A tyrosine at the end of a short helix marks one edge of a largely hydrophobic site on the target, a LysR substrate-binding domain-containing protein from Actinomycetes. The binder is a minibinder of 66 residues.

Target sequence: MLWLPVAEPDLTVGPTVLTGGRVLAVAADHPLAERGTASPEDLGDNHVVDFGPGVPEYWVTTMVPTRTPLGRRIPRGPAARTFHEILSLVASGQCVHPLGEIAARYNSPPGIVFLPVRDAPTIHYALTWRSTADGPTLRALAQTAADLGAISL

Starting binder sequence: SNPTVIYIAWAPGLPEHREYVRQLLKRGLELTDKPVVIIFVSEFPPTEEEREAMRRLSEEILREVS

Folding the sequences together gives this model.
Amino acid sequence: MLWLPVAEPDLTVGPTVLTGGRVLAVAADHPLAERGTASPEDLGDNHVVDFGPGVPEYWVTTMVPTRTPLGRRIPRGPAARTFHEILSLVASGQCVHPLGEIAARYNSPPGIVFLPVRDAPTIHYALTWRSTADGPTLRALAQTAADLGAISL
Amino acid sequence: SNPTVIYIAWAPGLPEHREYVRQLLKRGLELTDKPVVIIFVSEFPPTEEEREAMRRLSEEILREVS
């Protein structure tokens, strides 16, 4: 998954192609599911999946705040390294998992609901290429992408 | 010759995104005689099987525009 900002050293980040909101994956019987929406403050009452050392730090920093808006520390755990492990932990009610809206729109994992998160910053998904391949062709493609404009959803 | 490779977010079932990708591929074919490869990326670290499925979908789109 490539998010802005991207910290992969061999990638060049181009124009935004897609923007979307944020959601929180919770167990279908989670108390938050009754409300139909979540806020960043609700993370203080719930464990957020703890990503192992194989997940890039820039991704974790983008997806998971360390504190709620009121300054409460957000609990972490259990650990998970794969998407299937994350889904299993969330469905069992052991943790919650922040996501971009686009992942939720086209996925219906059993035992999980996605709650829109109020007052969360939008996620920007950018056209990206290897920096060693940068040149006139890729810059012209990037200009075409910029001229088309970002898809908001 | 080296292909032109871009990475773009995965949004399967969003018609605007599929058309966006088609227009980029068409533009790439106008700009270069080299192959144009689009690598779709997901919000999660994909498994190798998921990577293969995404590559297959990009190949389907490429056949549609050729």

All structures and binding effects here are computed rather than measured, and may be mistaken.

That tyrosine, the target's Tyr106, faces the loop after the binder's first strand. The strand pairs with the target's backbone at Thr128, the binder's first helix lies along the target helix bearing Leu141 and Leu148, and a later loop reaches the target's Phe83 and Leu99. Each candidate mutates the incumbent, the best binder so far, beginning with the starting design.

Q: True or false: proline 12 to alanine with glutamate 16 to aspartate changes binding very little.

A: False; predicted binding deteriorates sharply. In the incumbent, Pro12 grazes the target's Tyr106 and Glu16 rests on its Ile151, but the candidate cannot be placed reliably. A looser loop or a shorter helix side chain could be responsible. The starting design stays.

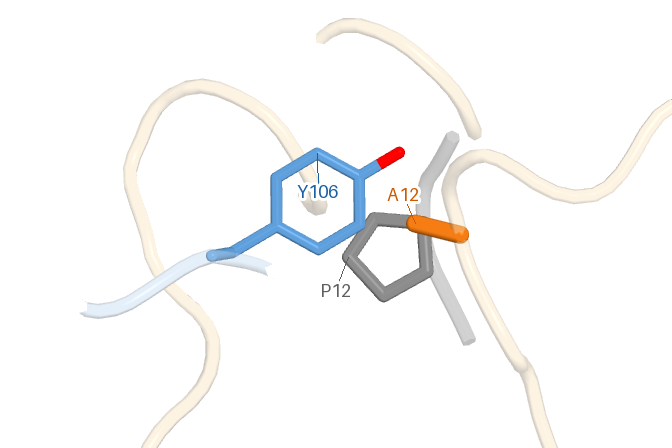
Proline 12 to alanine beside the target's Tyr106, with the old side chain gray, the new one orange and target residues blue. The close-ups each come from a single predicted structure, whose polar contacts are dashed; only those that persist from model to model count as bonds in the text.

Q: Would tyrosine 20 to methionine be a step backward for this binder?

A: No, it is a predicted step forward. On the binder's first helix, Tyr20 contacts the target's Val17, Ala145, Leu148 and Ile151 and hydrogen-bonds to the Ala145 backbone. Methionine gives up Ala145 but keeps the others, while the binder's Leu24 gains the target's Leu141. A flexible nonpolar chain may let the helix settle more comfortably than a rigid ring does. This candidate becomes the incumbent.

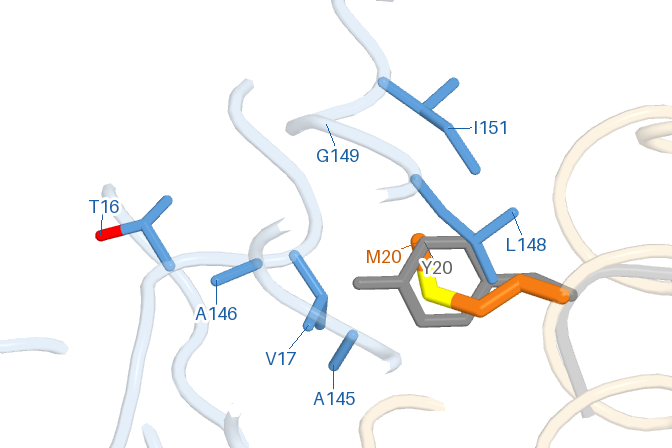
Tyrosine 20 to methionine among the target's Val17, Ala145, Leu148 and Ile151.

Q: Will the target be bound less tightly after alanine 11 to glycine and methionine 20 to serine?

A: Yes, far less tightly, by prediction. The incumbent's loop residue Ala11 meets the target's Ile102, and its Met20 covers the target's Val17, Leu148 and Ile151. No dependable complex emerges for the candidate. Both mutations strip away nonpolar surface, a plausible cost against such greasy partners, and neither is kept.

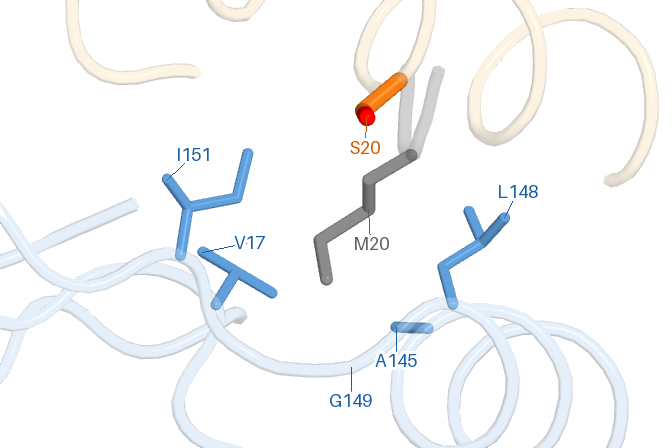
Methionine 20 to serine near the target's Val17, Leu148 and Ile151.

Q: Is it true, as my colleague thinks, that isoleucine 8 to methionine with leucine 24 to aspartate binds more poorly than the incumbent?

A: Yes, the prediction agrees, by a wide margin. The binder's Ile8 lies against the target's Val17 and Leu127, and the binder's Leu24 against the target's Leu141, Thr144 and Ala145. The new contacts are uncertain. Burying aspartate's charge between helices is probably costly, though the strand mutation may contribute.

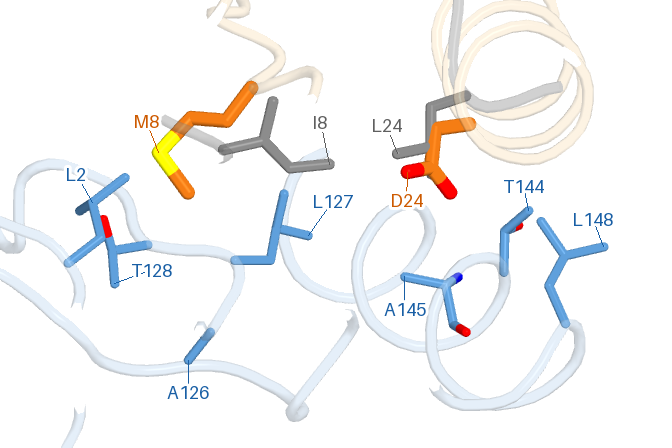
Isoleucine 8 to methionine and leucine 24 to aspartate, drawn on the incumbent's pose near the target's Leu127, Thr144 and Ala145.

Q: How does leucine 24 to lysine with valine 41 to leucine stack up against the incumbent?

A: Far behind it in predicted binding, with no clear bound arrangement. Lysine brings a charge to where the binder's Leu24 meets the target's Leu141, Thr144 and Ala145. On the binder's second strand, leucine enlarges a side chain touching the target's Leu2. The charge seems the likelier problem, but the effects cannot be separated.

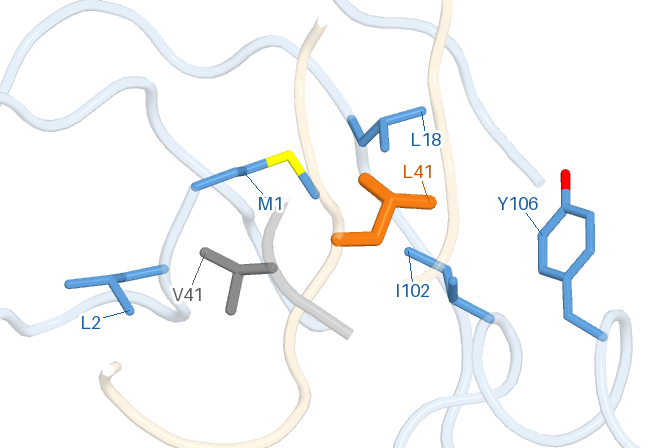
Valine 41 to leucine with the target's Met1 and Leu2.

Q: Can I order leucine 14 to valine with glutamate 16 to tryptophan without worrying about losing binding?

A: No, binding is expected to drop steeply. The binder's Leu14 and Glu16 both lean on the target's Ile151, where the binder's loop runs into its helix. Valine shortens one side chain and tryptophan greatly enlarges the other. That may spoil the fit, although the candidate's position is too uncertain to show how.

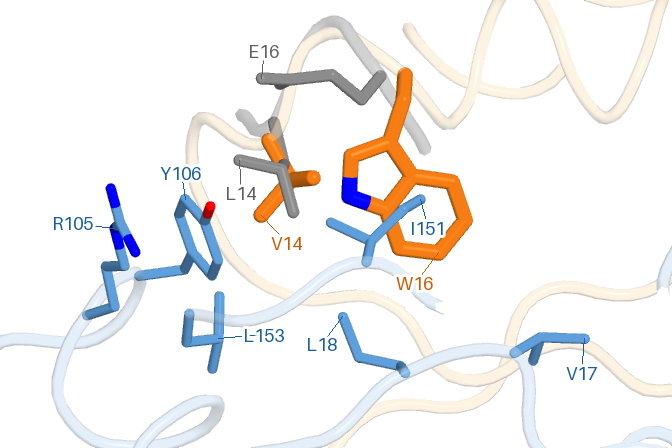
Leucine 14 to valine and glutamate 16 to tryptophan, overlaid on the incumbent's pose near the target's Tyr106, Ile151 and Leu153.

Q: True or false: leucine 24 to tyrosine with glutamate 43 to valine leaves binding much as it is.

A: False; modelled binding deteriorates greatly, and no convincing complex forms. Tyrosine may be too bulky for leucine's place against the target's Leu141, Thr144 and Ala145. The binder's Glu43 touches the target's Trp3 and Leu99 and hydrogen-bonds to its Gly100 backbone, a bond valine's side chain cannot make. Either mutation could account for the loss.

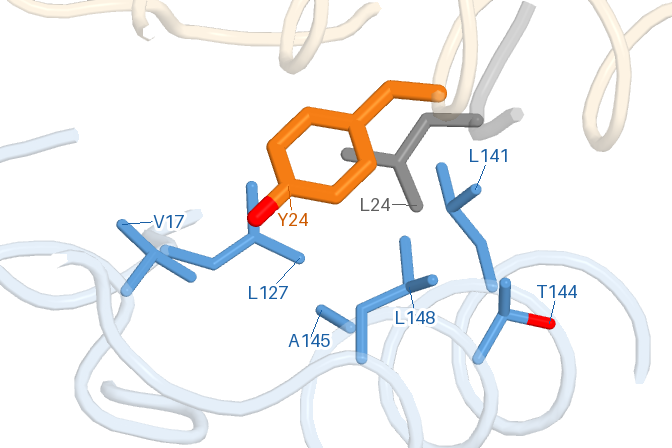
Leucine 24 to tyrosine facing the target's Leu141, Thr144 and Ala145.

Q: Would tyrosine 7 to asparagine with proline 12 to phenylalanine be a step backward?

A: Yes, predicted binding worsens severely. The binder's Tyr7 pairs backbone to backbone with the target's Thr128 and contacts its Trp129, while the binder's Pro12 sits against the target's Tyr106. The candidate's placement is unresolved. Losing an aromatic ring from the strand and a rigid residue from the loop might weaken both patches.

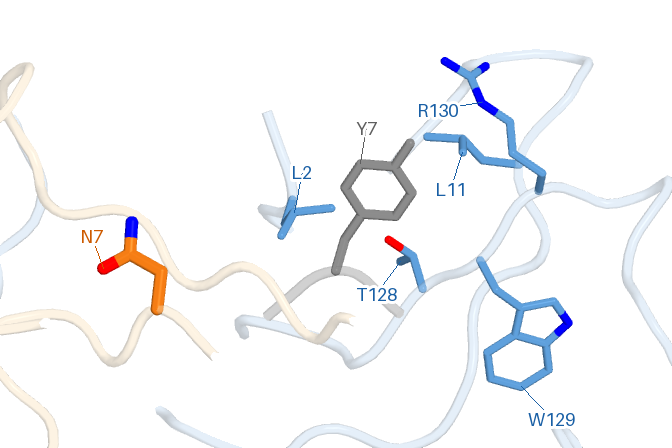
Tyrosine 7 to asparagine, drawn on the incumbent's pose beside the target's Thr128, Trp129 and Arg130.

Q: Will the target be bound less tightly after alanine 9 to arginine and aspartate 33 to glycine?

A: No, it is predicted to be bound much more tightly. On the binder's first strand, Ala9 reaches only the target's Tyr125; arginine also reaches its Leu18 and Ile102, perhaps through its long hydrocarbon stem. The binder's Ile8, Met20 and Leu24 lose the target's Val17, Ile151 and Ala145, respectively. Binder position 33 has no lasting target contact before or after, but glycine might ease its loop, so the credit is unassigned. Both mutations are carried forward.

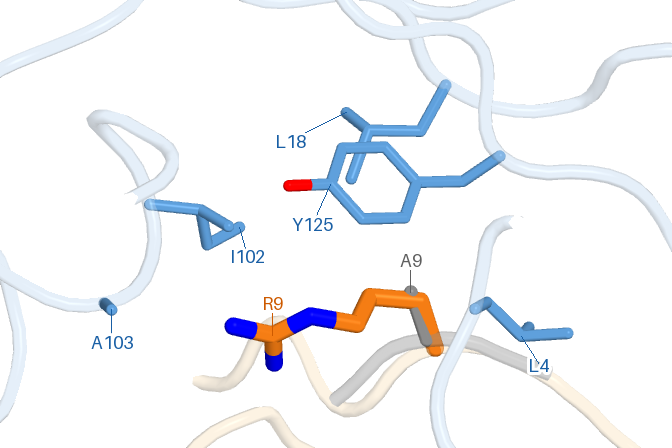
Alanine 9 to arginine among the target's Leu18, Ile102 and Tyr125.

Q: My colleague thinks arginine 9 to lysine with glycine 13 to aspartate binds more poorly than the incumbent. What is your opinion?

A: Predicted binding is comparable. Lysine keeps arginine's contacts with the target's Leu18, Ile102 and Tyr125. Where glycine only brushes the target's Tyr106, aspartate packs against it, hydrogen-bonds to it and forms a salt bridge with the target's Arg105. These polar bonds may merely repay the cost of shedding water. The incumbent stays.

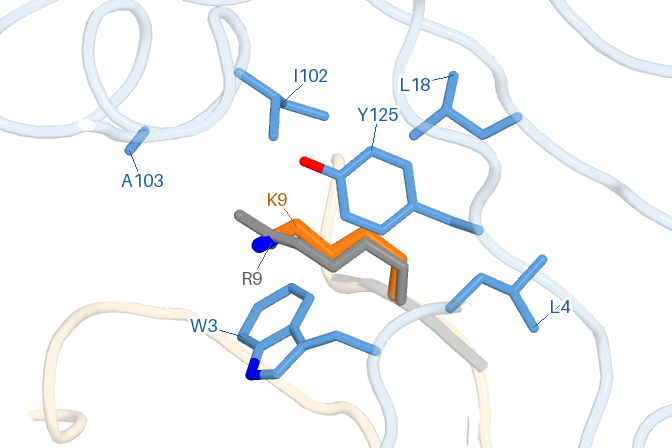
Arginine 9 to lysine among the target's Leu18, Ile102 and Tyr125.

Q: How does glutamate 16 to phenylalanine stack up against the incumbent?

A: Far behind it, as computed. The ring keeps glutamate's contact with the target's Ile151 and adds its Val17. Elsewhere, however, the binder's Arg9 loses the target's Leu18, and the binder's Glu43 and Phe44 lose their hold on the target's Gly100 and Leu99, respectively. Bulk near the start of the helix may shift the whole binder, trading distant contacts for local ones.

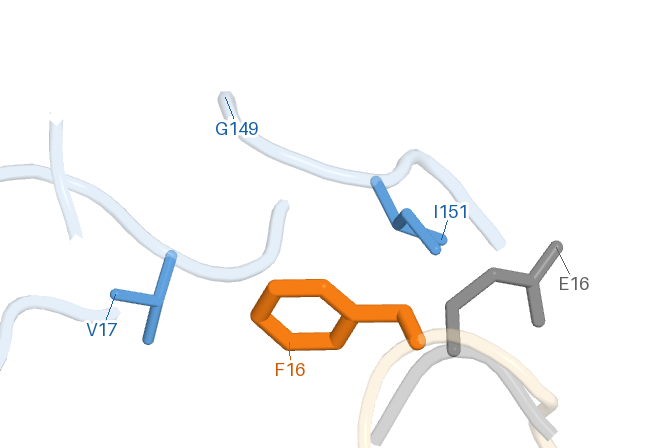
Glutamate 16 to phenylalanine beside the target's Val17, Gly149 and Ile151.

Q: Can I order tyrosine 7 to aspartate with leucine 31 to isoleucine without risking binding?

A: No, a large drop is predicted, with no trustworthy bound position. Besides pairing with the target's Thr128, the incumbent's Tyr7 contacts the target's Leu2 and Trp129 and hydrogen-bonds to its Arg130. Small, charged aspartate probably cannot replace that packing. Isoleucine's different branching may also disturb the binder's helix where it meets the target's Ala140 and Leu141.

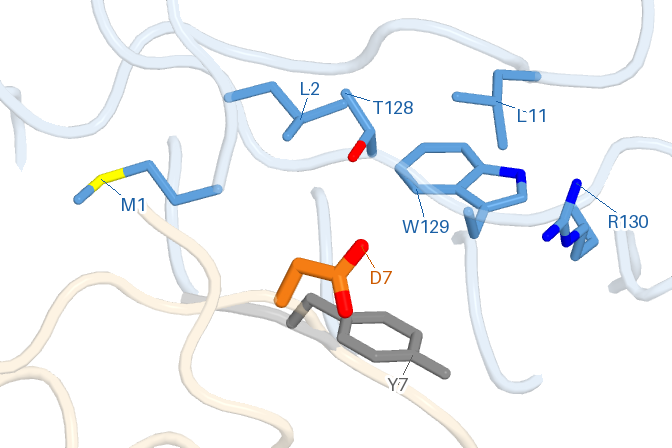
Tyrosine 7 to aspartate near the target's Leu2, Thr128, Trp129 and Arg130.

Q: True or false: isoleucine 6 to valine with proline 12 to leucine changes binding very little.

A: False; computed binding falls a long way, and the new contacts cannot be read with confidence. Valine trims the strand residue resting on the target's Leu127, and leucine replaces the ring against its Tyr106. The poor showing of alanine, phenylalanine and leucine at binder position 12 suggests that proline shapes this loop, although each comes with another mutation.

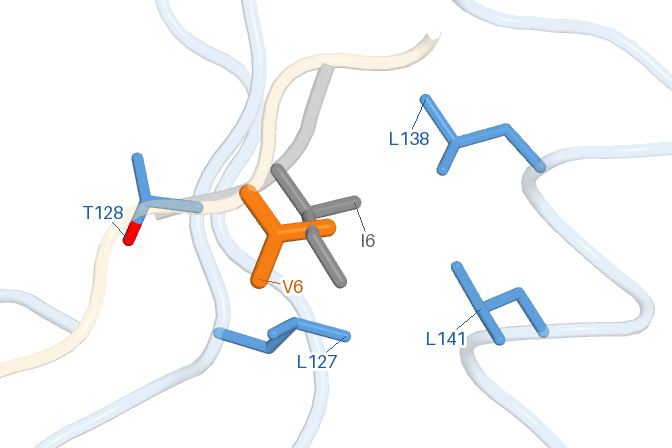
Isoleucine 6 to valine near the target's Leu127, Leu138 and Leu141.

Q: Would threonine 32 to lysine with glutamate 43 to aspartate set this binder back?

A: Yes, binding is predicted to worsen greatly. Lysine makes fuller contact with the target's Thr137 than threonine does, but the binder's neighbouring Leu31 loses the target's Leu141. Aspartate still touches the target's Leu99 and Ala103, yet loses the hydrogen bond to its Gly100 backbone. Since the charge there is unchanged, reach may matter, though the helix mutation could share the blame.

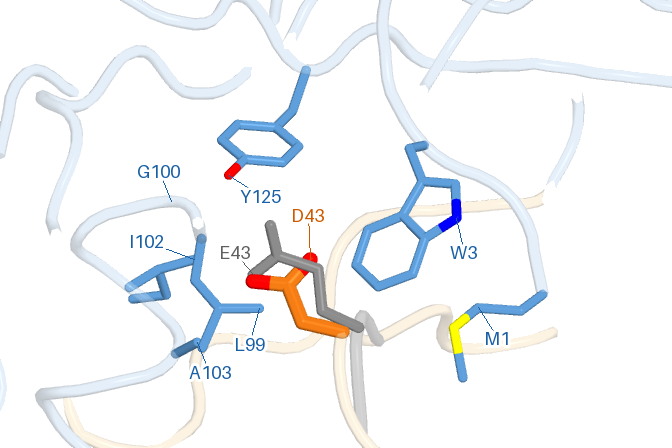
Glutamate 43 to aspartate beside the target's Leu99, Gly100 and Ala103.

Q: Will the target be held less tightly after arginine 9 to proline and leucine 25 to methionine?

A: No, more tightly, according to the prediction. Proline keeps the target's Leu18 and Tyr125 and exchanges its Ile102 for Val17. The binder's Ala11 gains packing and a backbone hydrogen bond with the target's Tyr106, and the binder's Val41 reaches the target's Val6, while the binder's Leu14 eases off the target's Leu153. Proline may suit this nonpolar patch while presetting the following loop. Binder position 25 makes no stable target contact either way, but could act indirectly. Both mutations join the incumbent.

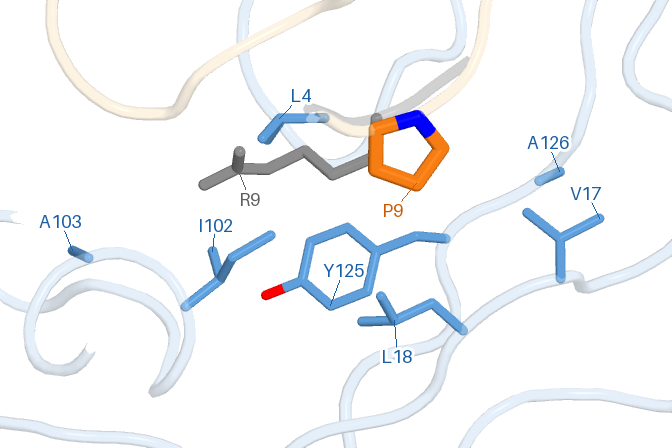
Arginine 9 to proline among the target's Val17, Leu18, Ile102 and Tyr125.

Q: Does leucine 14 to phenylalanine with glycine 28 to tryptophan bind more poorly than the incumbent, as my colleague suspects?

A: Yes, modelled binding is weaker. Both original residues only skim the target. Phenylalanine now contacts the target's Arg105, Ile151 and Leu153, and tryptophan its Thr137, Leu138 and Leu141. Despite further gains along that helix, the binder's Pro9, Ala11 and Leu31 lose packing against the target's Leu18, Tyr106 and Ala140, respectively. The large rings may displace an already good fit.

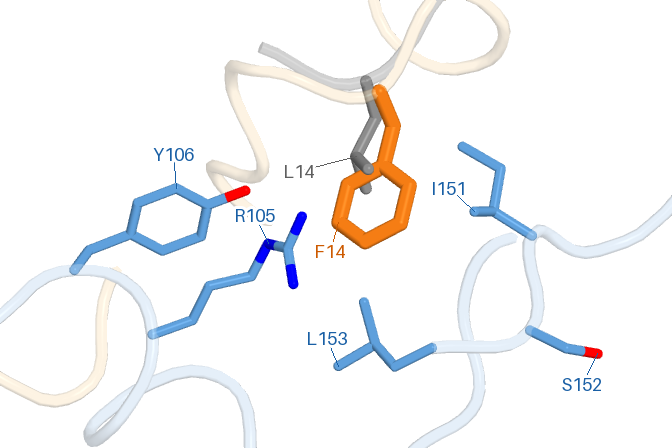
Leucine 14 to phenylalanine near the target's Arg105, Ile151 and Leu153.

Q: How does arginine 27 to phenylalanine compare with the incumbent?

A: Roughly level in predicted binding. From the binder's helix, arginine lies on the target's Leu141 and Thr144. Phenylalanine covers the target's Ala140 and Leu141, both of which the binder's Leu31 gives up. Packing seems simply to pass between neighbours, and arginine is retained.

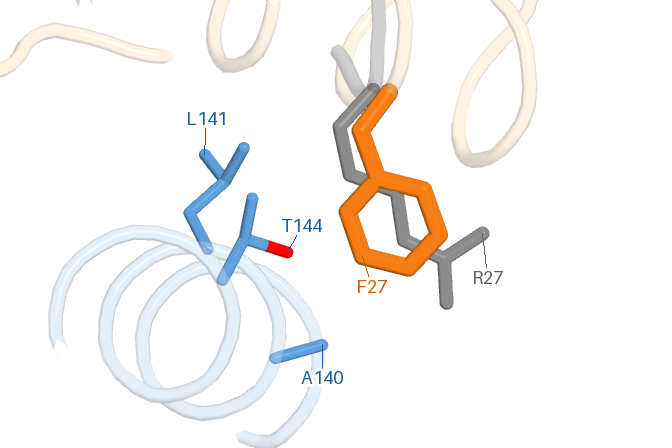
Arginine 27 to phenylalanine facing the target's Ala140, Leu141 and Thr144.

Q: Can I order alanine 11 to glutamate with proline 12 to isoleucine and count on keeping binding?

A: No, binding is expected to fall heavily. Both original residues pack against the target's Tyr106 and hydrogen-bond to it through their backbones. Glutamate instead meets the target's Ile102 and Leu153, and isoleucine its Val17, Leu18 and Ile151. The binder's Tyr7, Glu16 and Val41 also lose contacts. The loop appears to leave the tyrosine for a less favorable position.

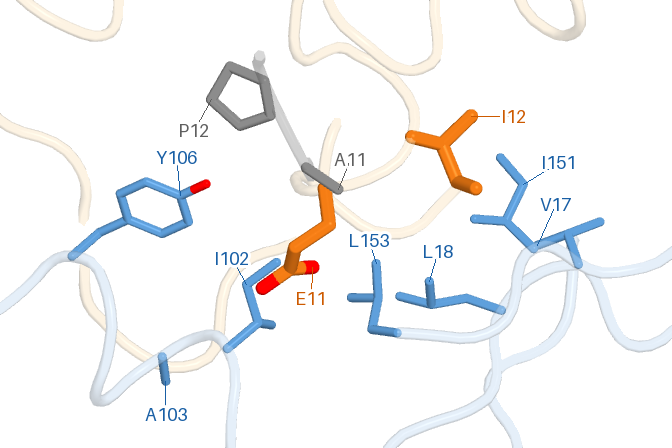
Alanine 11 to glutamate and proline 12 to isoleucine with the target's Val17, Leu18, Ile102 and Tyr106.

Q: True or false: alanine 11 to valine with glutamine 23 to arginine changes binding very little.

A: True, by prediction. Valine keeps the target's Tyr106, without alanine's backbone hydrogen bond, and adds its Leu18 and Ile102, while the binder's Pro9 loses the target's Tyr125. On the helix, arginine rests on the target's Leu148 as glutamine does. Gains and losses seem to cancel, and the incumbent stands.

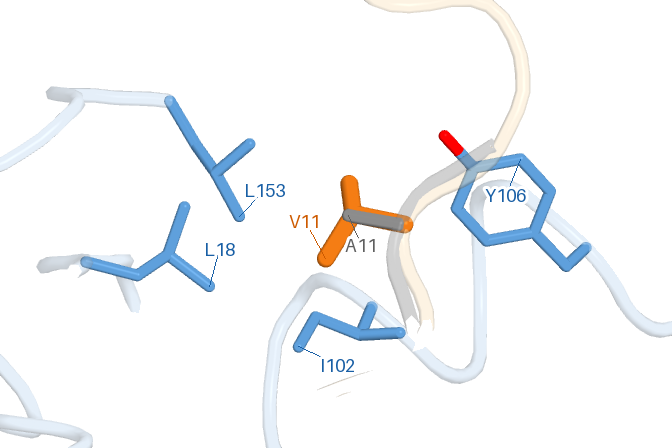
Alanine 11 to valine among the target's Leu18, Ile102 and Tyr106.

The best design overall carries alanine 9 to proline, tyrosine 20 to methionine, leucine 25 to methionine and aspartate 33 to glycine. It is predicted to bind far better than the start, and its interface is modelled with confidence.

Final binder sequence: SNPTVIYIPWAPGLPEHREMVRQLMKRGLELTGKPVVIIFVSEFPPTEEEREAMRRLSEEILREVS

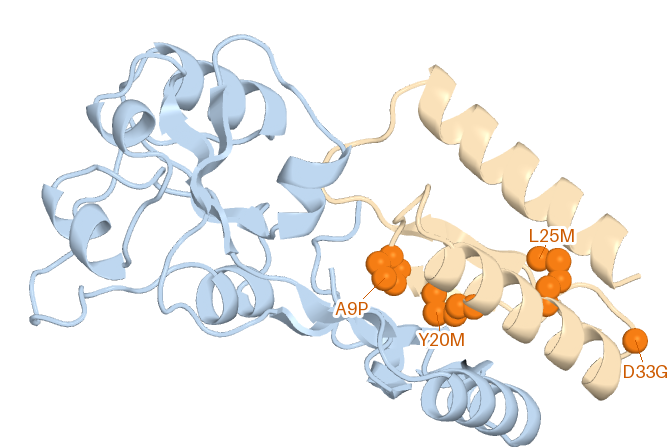
The whole final complex, with the target pale blue, the binder pale orange and side chains that differ from the start as orange spheres.

The predictions favor a binder strand paired with the target's Thr128, with isoleucines at 6 and 8 flanking an aromatic Tyr7. Binder position 9 does best reaching the target's Leu18 and Tyr125, as arginine, lysine and, in the best design, proline do. The following loop favors a small nonpolar residue at 11 and proline at 12, set against the target's Tyr106.

On the binder's helix, the predictions favor methionine over tyrosine at 20, glutamate over phenylalanine at 16, and leucines at 24 and 31, while 23 and 27 tolerate the alternatives tried. In the binder's later loop, Glu43 has the length to bond to the target's Gly100 backbone. The binder's Phe44, never varied, sits among the target's Phe83, Leu87, Leu99 and Phe114.

Most mutations come in pairs, so most single-position preferences are inferences. With that caution, the predictions favor avoiding charge or bulk at binder position 24, small polar residues at 7 and 20, shorter side chains at 43, replacement of Pro12, and large rings at 16 or at 14 and 28 together.